# A minibinder against a thiamine phosphate synthase/TenI domain protein

The target is a thiamine phosphate synthase/TenI domain-containing protein from Pseudomonadota, possibly a single domain of it.

Target sequence: MDQKLIAWARAVKAKAPRNAPPPLWLFTDHRRVPDPRPDIARLPRGLCGVVFRHDALPDTVRATLLRQVIRLCRARRLILSVSGCIPGGLPMWTQPHRRGGRLLANRADKASTCLPAGLPAGLQGRPIITASAHTIPEIRRAHRLGAGLIFFSPFLPTESHPGTAALGAGHWNRLVRMAGRSLHNPPYIAALGGIEGRHTALLRMSGILNVGAIGALHARH

The starting design, an 89-residue minibinder: MKNLKKFKNNGSGLIIGAGEKEVLFVFKIPSGKEKMFLISKKDAKKILKEAGVKNYGVLPVSKKEFKELIKAVKINTLEEVLEKIEKES

All structures and binding effects here are computed rather than measured, and may be mistaken.

The design lays its strands and second helix across target loops and an adjoining helix. Binder N10, S12 and K28 lie by target R31, while K33, E34 and M36 meet the target loop from A56 to D59. Binder I16 and V26 rest on target V61, and L59 on target R37 and L65. From the second helix, L69 touches target T60 and E65 forms a salt bridge with target R67.

Each step alters the working design, the best so far, and is compared with it. Substitutions always refer to the binder.

## Step 1: L24H/V26A

The L24H/V26A variant is predicted to reduce binding sharply. No reliable pose emerges for it. Both positions are on the second strand, where L24 has no stable target contact and V26 rests against target P58 and V61. Alanine may leave that nonpolar patch uncovered, or histidine may disturb the binder's own packing; the pair cannot be separated.

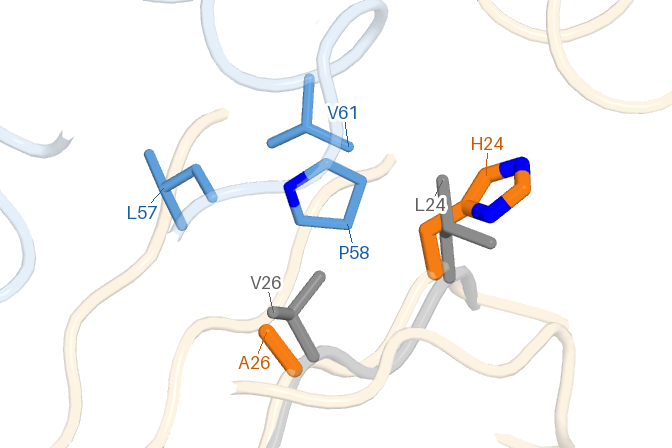
L24H/V26A laid onto the earlier pose near target L57, P58 and V61, with old side chains in gray, new ones in orange and target residues in blue. Here and below, any dashes link polar atoms that lie close in one sampled model; the text follows the consensus of the predictions, so the two can differ.

## Step 2: N10Y/V26I

Per the model, binding after N10Y/V26I moves downward. I26 keeps the valine's contacts with target P58 and V61, but Y10, in a loop, loses the backbone hydrogen bond that N10 makes to target R31. Binder S12 also leaves that arginine, and K33 and E34 lose their polar links to target D59 and A56. Gains along the target helix apparently fail to compensate, though either substitution could be responsible.

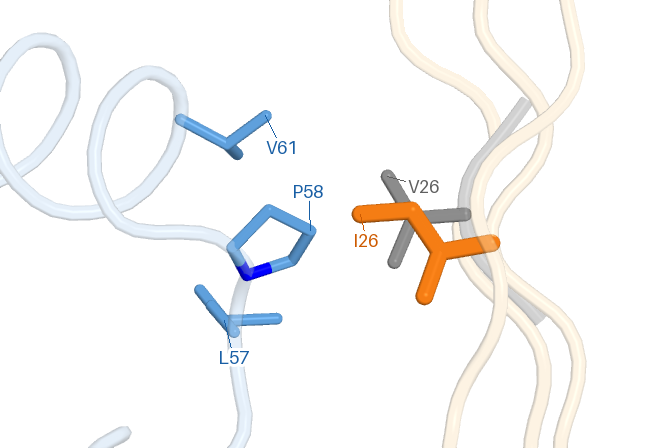
V26I beside target L57, P58 and V61.

## Step 3: K28F

With K28F in place, the binder is predicted to outbind the working design. The lysine, on the second strand, holds a positive charge close to target R31. Phenylalanine removes that likely repulsion and sets its ring against target H30 and L57, an aromatic and an aliphatic partner. Binder S12 gains a hydrogen bond to the backbone of target H30, and the backbone of I29 gains one to target R31. Charge relief and new packing probably both help, and K28F is carried forward.

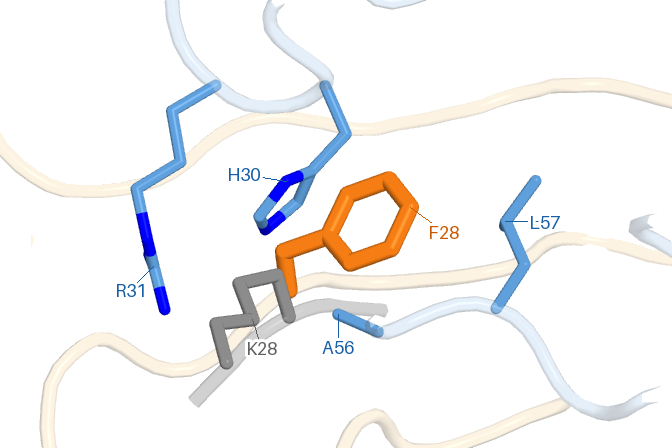
K28F among target H30, R31, A56 and L57.

## Step 4: Y56F/G57S

Engineered into the working design, Y56F/G57S greatly loosens predicted binding. These fourth-strand residues only graze the target, Y56 at P34 and G57 at P34 and D35. Afterward F56 has no stable contact, S57 merely brushes target D35, and binder S12 loses its hold on target H30 and R31. The tyrosine hydroxyl may matter, or the strand may need glycine's small size and conformational freedom, but such light contacts explain little of the drop.

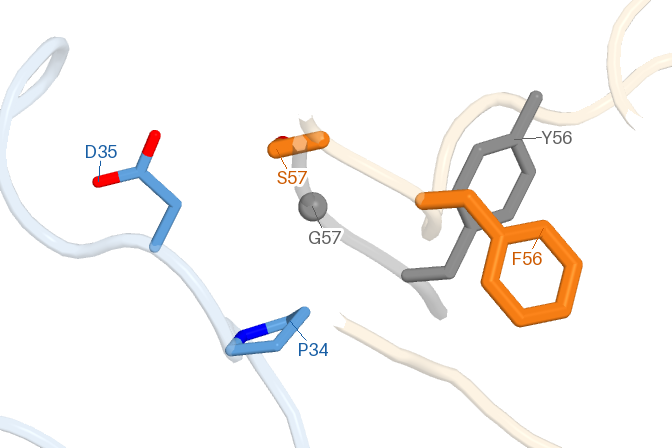
Y56F/G57S near target P34 and D35.

## Step 5: G13A

From what the model says, G13A likely has no effect on binding. Glycine and alanine at this first-strand position both just brush target P34. Binder S12 gains a hydrogen bond to the backbone of target R31 and L14 settles against target D35, with no evident benefit. There seems to be room for a methyl group, but the working design stays unchanged.

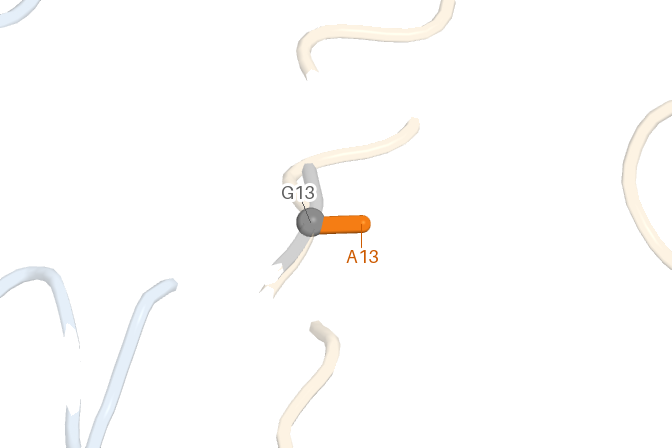
G13A, with no target residue close enough to be drawn.

## Step 6: L59A

The computed effect of L59A is to reduce binding severely. From the fourth strand, leucine reaches target R37 and L65, whereas alanine only skims target D35 and R37. The neighboring backbone hydrogen bond to target R37 passes from binder V58 to P60. Arginine's stem offers nonpolar surface despite its charged tip, and a methyl group is probably too short to cover both that residue and the target leucine.

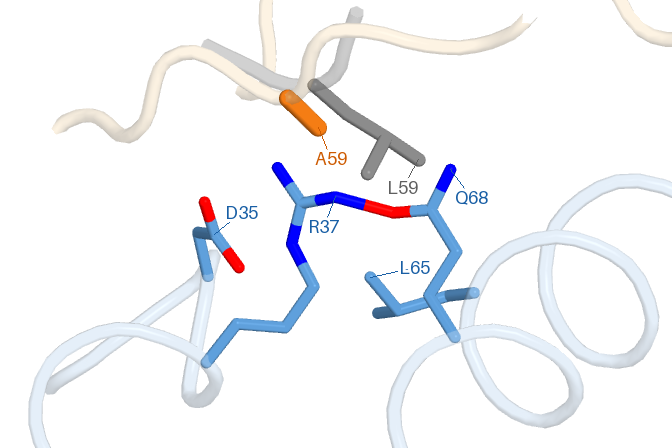
L59A with target D35, R37, L65 and Q68.

## Step 7: V61L

After V61L, modelled binding moves steeply downward. Binder V61, in the loop after the fourth strand, lightly touches target T64 and Q68. Leucine packs more fully against that threonine, but binder L59 loses target R37, and the backbone hydrogen bonds from P60 to target Q68 and from I29 to target R31 disappear. The longer side chain may prop the surfaces apart, gaining a local contact at its neighbors' expense.

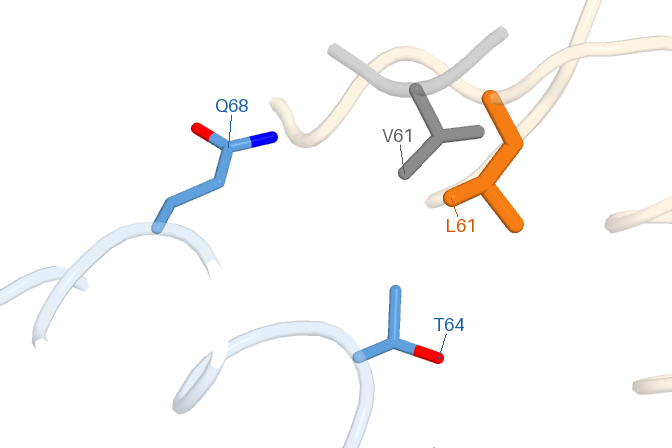
V61L facing target T64 and Q68.

## Step 8: G13A/E34S

With G13A/E34S in place, the binder appears, by prediction, to outbind the working design. A13 still only brushes target P34. On the third strand, E34 lies against target P58, while serine instead hydrogen-bonds to the backbone of target A56. Binder F28 now reaches that alanine too, and the backbone bond to target R31 shifts from I29 to P30.

Because G13A alone is neutral on the same background, E34S is the likelier contributor, though the two may cooperate. A short hydroxyl side chain plausibly suits this loop better than a carboxylate beside proline. Both substitutions are carried forward.

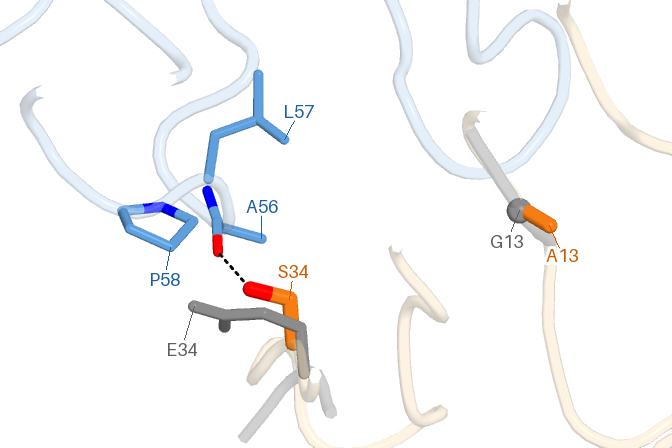
G13A/E34S, shown with target A56, L57 and P58.

## Step 9: L14F

Introduced into the working design, L14F loosens binding in the model. On the first strand, L14 rests on target P34 and D35, and phenylalanine keeps both while extending to target L57 and L65. However, binder S12, N55 and L59 lose their packing against target R31, R32 and R37, respectively. The ring may be too bulky to fit without displacing its neighbors.

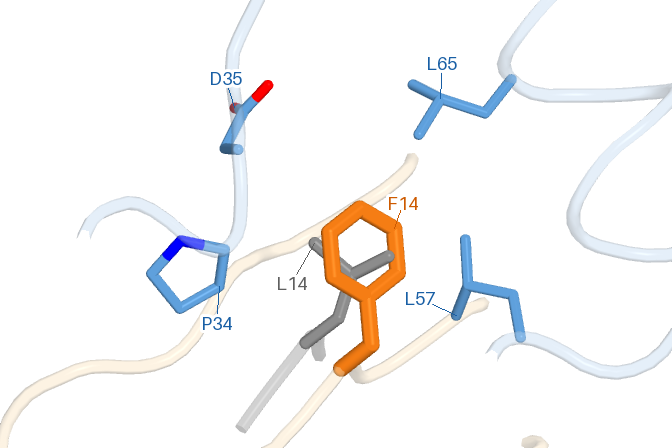
L14F among target P34, D35, L57 and L65.

## Step 10: L14K

According to the model, L14K likely diminishes binding greatly. Lysine keeps contact with target P34, leaves D35 and hydrogen-bonds to both the side chain and backbone of target H30. The pose shifts, and the links from binder S12 and P30 to target H30 and R31 are lost. A positive charge may sit poorly near this arginine-rich loop. Together with L14F, the result suggests a site suited to a medium-sized nonpolar residue.

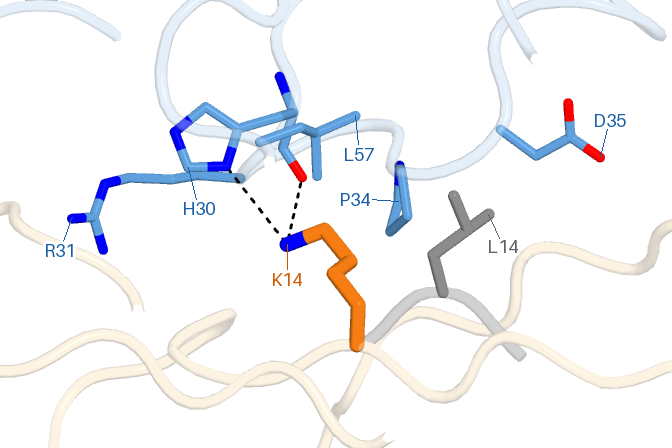
L14K with target H30, R31, P34, D35 and L57.

## Step 11: S34E/K67E

The S34E/K67E variant is expected to reduce binding. Restoring glutamate trades the hydrogen bond to the backbone of target A56 for the earlier contact with target P58. Position 67, on the binder's second helix, has no stable target contact with either charge. The result agrees with step 8 in favoring serine, although an indirect effect of K67E cannot be excluded.

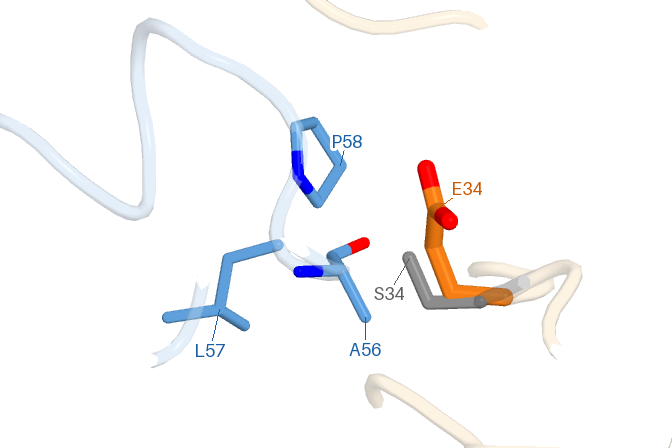
S34E beside target A56, L57 and P58.

## Step 12: E65R

Per the model, binding after E65R moves neither up nor down. On the second helix, the salt bridge to target R67 gives way to like charges close together, while the new arginine lies against target T64. That packing may offset the loss, or the bridge may be worth little, as is common for ion pairs exposed to water. The working design keeps E65.

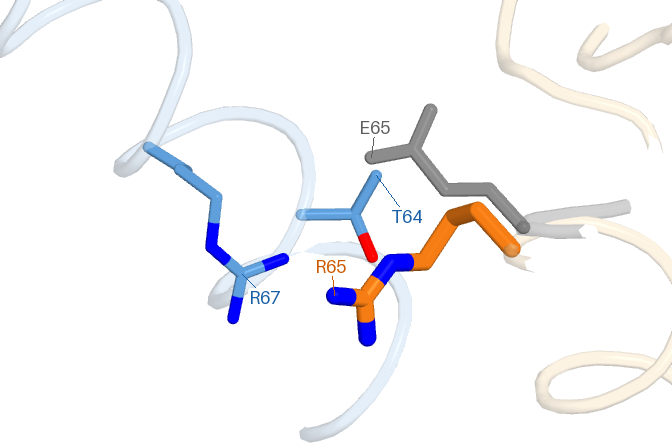
E65R near target T64 and R67.

## Step 13: E65D

With E65D in place, predicted binding matches the working design. The shorter acid preserves the salt bridge to target R67, with modest rearrangements elsewhere. Since glutamate, aspartate and arginine fare alike, neither length nor charge seems decisive here. Again E65 stays.

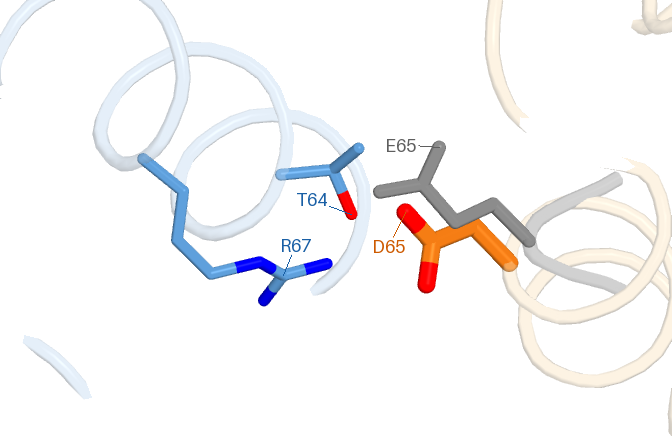
E65D near target T64 and R67.

## Step 14: L69W

Built into the working design, L69W markedly loosens computed binding. Leucine on the second helix packs against target T60, V61 and T64, and tryptophan touches the same residues. Binder A72, a turn farther along, loses target T60, and L14 loses target D35. The indole may hold the helices apart while reaching no new partner, although the contacts only partly account for so large a loss.

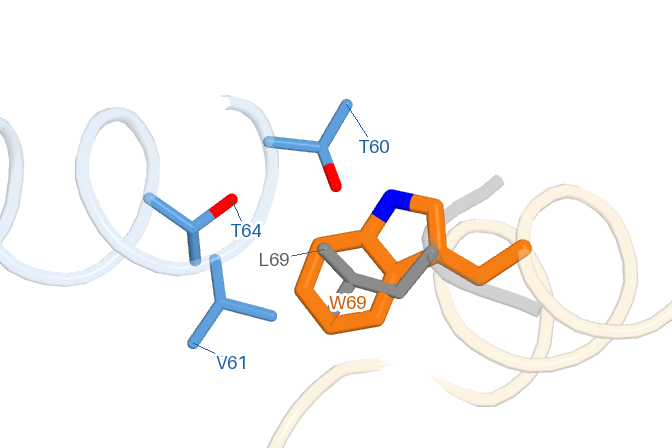
L69W against target T60, V61 and T64.

## Step 15: I16E

From what the model says, I16E likely diminishes binding. I16, on the first strand, only grazes target V61, and glutamate makes no stable contact. The pose shifts, taking binder S12 away from target H30 and R31, and L14 away from target P34. A charge beside this nonpolar patch may be unwelcome, or isoleucine may help hold the strand in position.

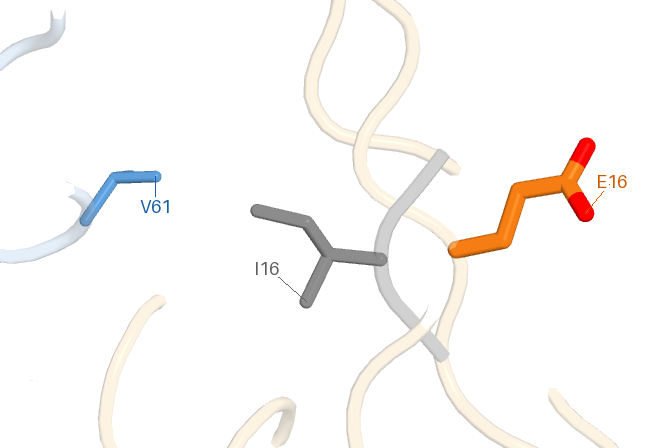
I16E near target V61.

## The final design

The best design overall comes from step 8 and carries G13A/E34S along with K28F. It is predicted to bind far better than the starting design, with a confidently modelled interface.

Final sequence: MKNLKKFKNNGSALIIGAGEKEVLFVFFIPSGKSKMFLISKKDAKKILKEAGVKNYGVLPVSKKEFKELIKAVKINTLEEVLEKIEKES

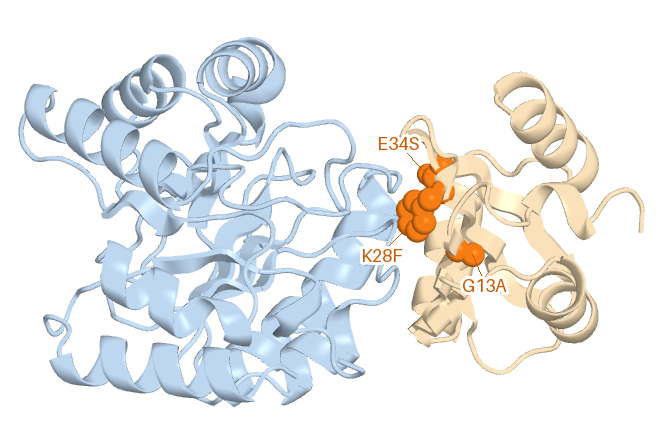
The whole final complex, with the target in pale blue, the binder in pale orange and the side chains that differ from the start as orange spheres.

## What this target wants from a binder

The predictions favor nonpolar side chains of well-matched size. Binder F28 covers target H30, A56 and L57; L14 covers target P34 and D35; L59 spans target R37 and L65; and L69 rests on target T60, V61 and T64. Binder M36 and A72, never varied, add packing against target P58 and T60.

Around this core, the modelled interface uses small polar residues to reach the target's backbone: S34 to A56, S12 to H30 and N55 to R31. The binder's own backbone bonds to target R31, R37 and Q68. Position 13 accepts glycine or alanine, and position 65 tolerates either charge.

The predictions disfavor lysine at binder positions 14 and 28, near the target's basic loop, and glutamate at 16 and probably 34. They also disfavor trimming L59 to alanine or adding bulk at 14, 61 and 69, where the larger residues tried all cost contacts elsewhere. L24, V26, N10, Y56 and G57 are more safely kept, though the evidence for them comes only from paired substitutions.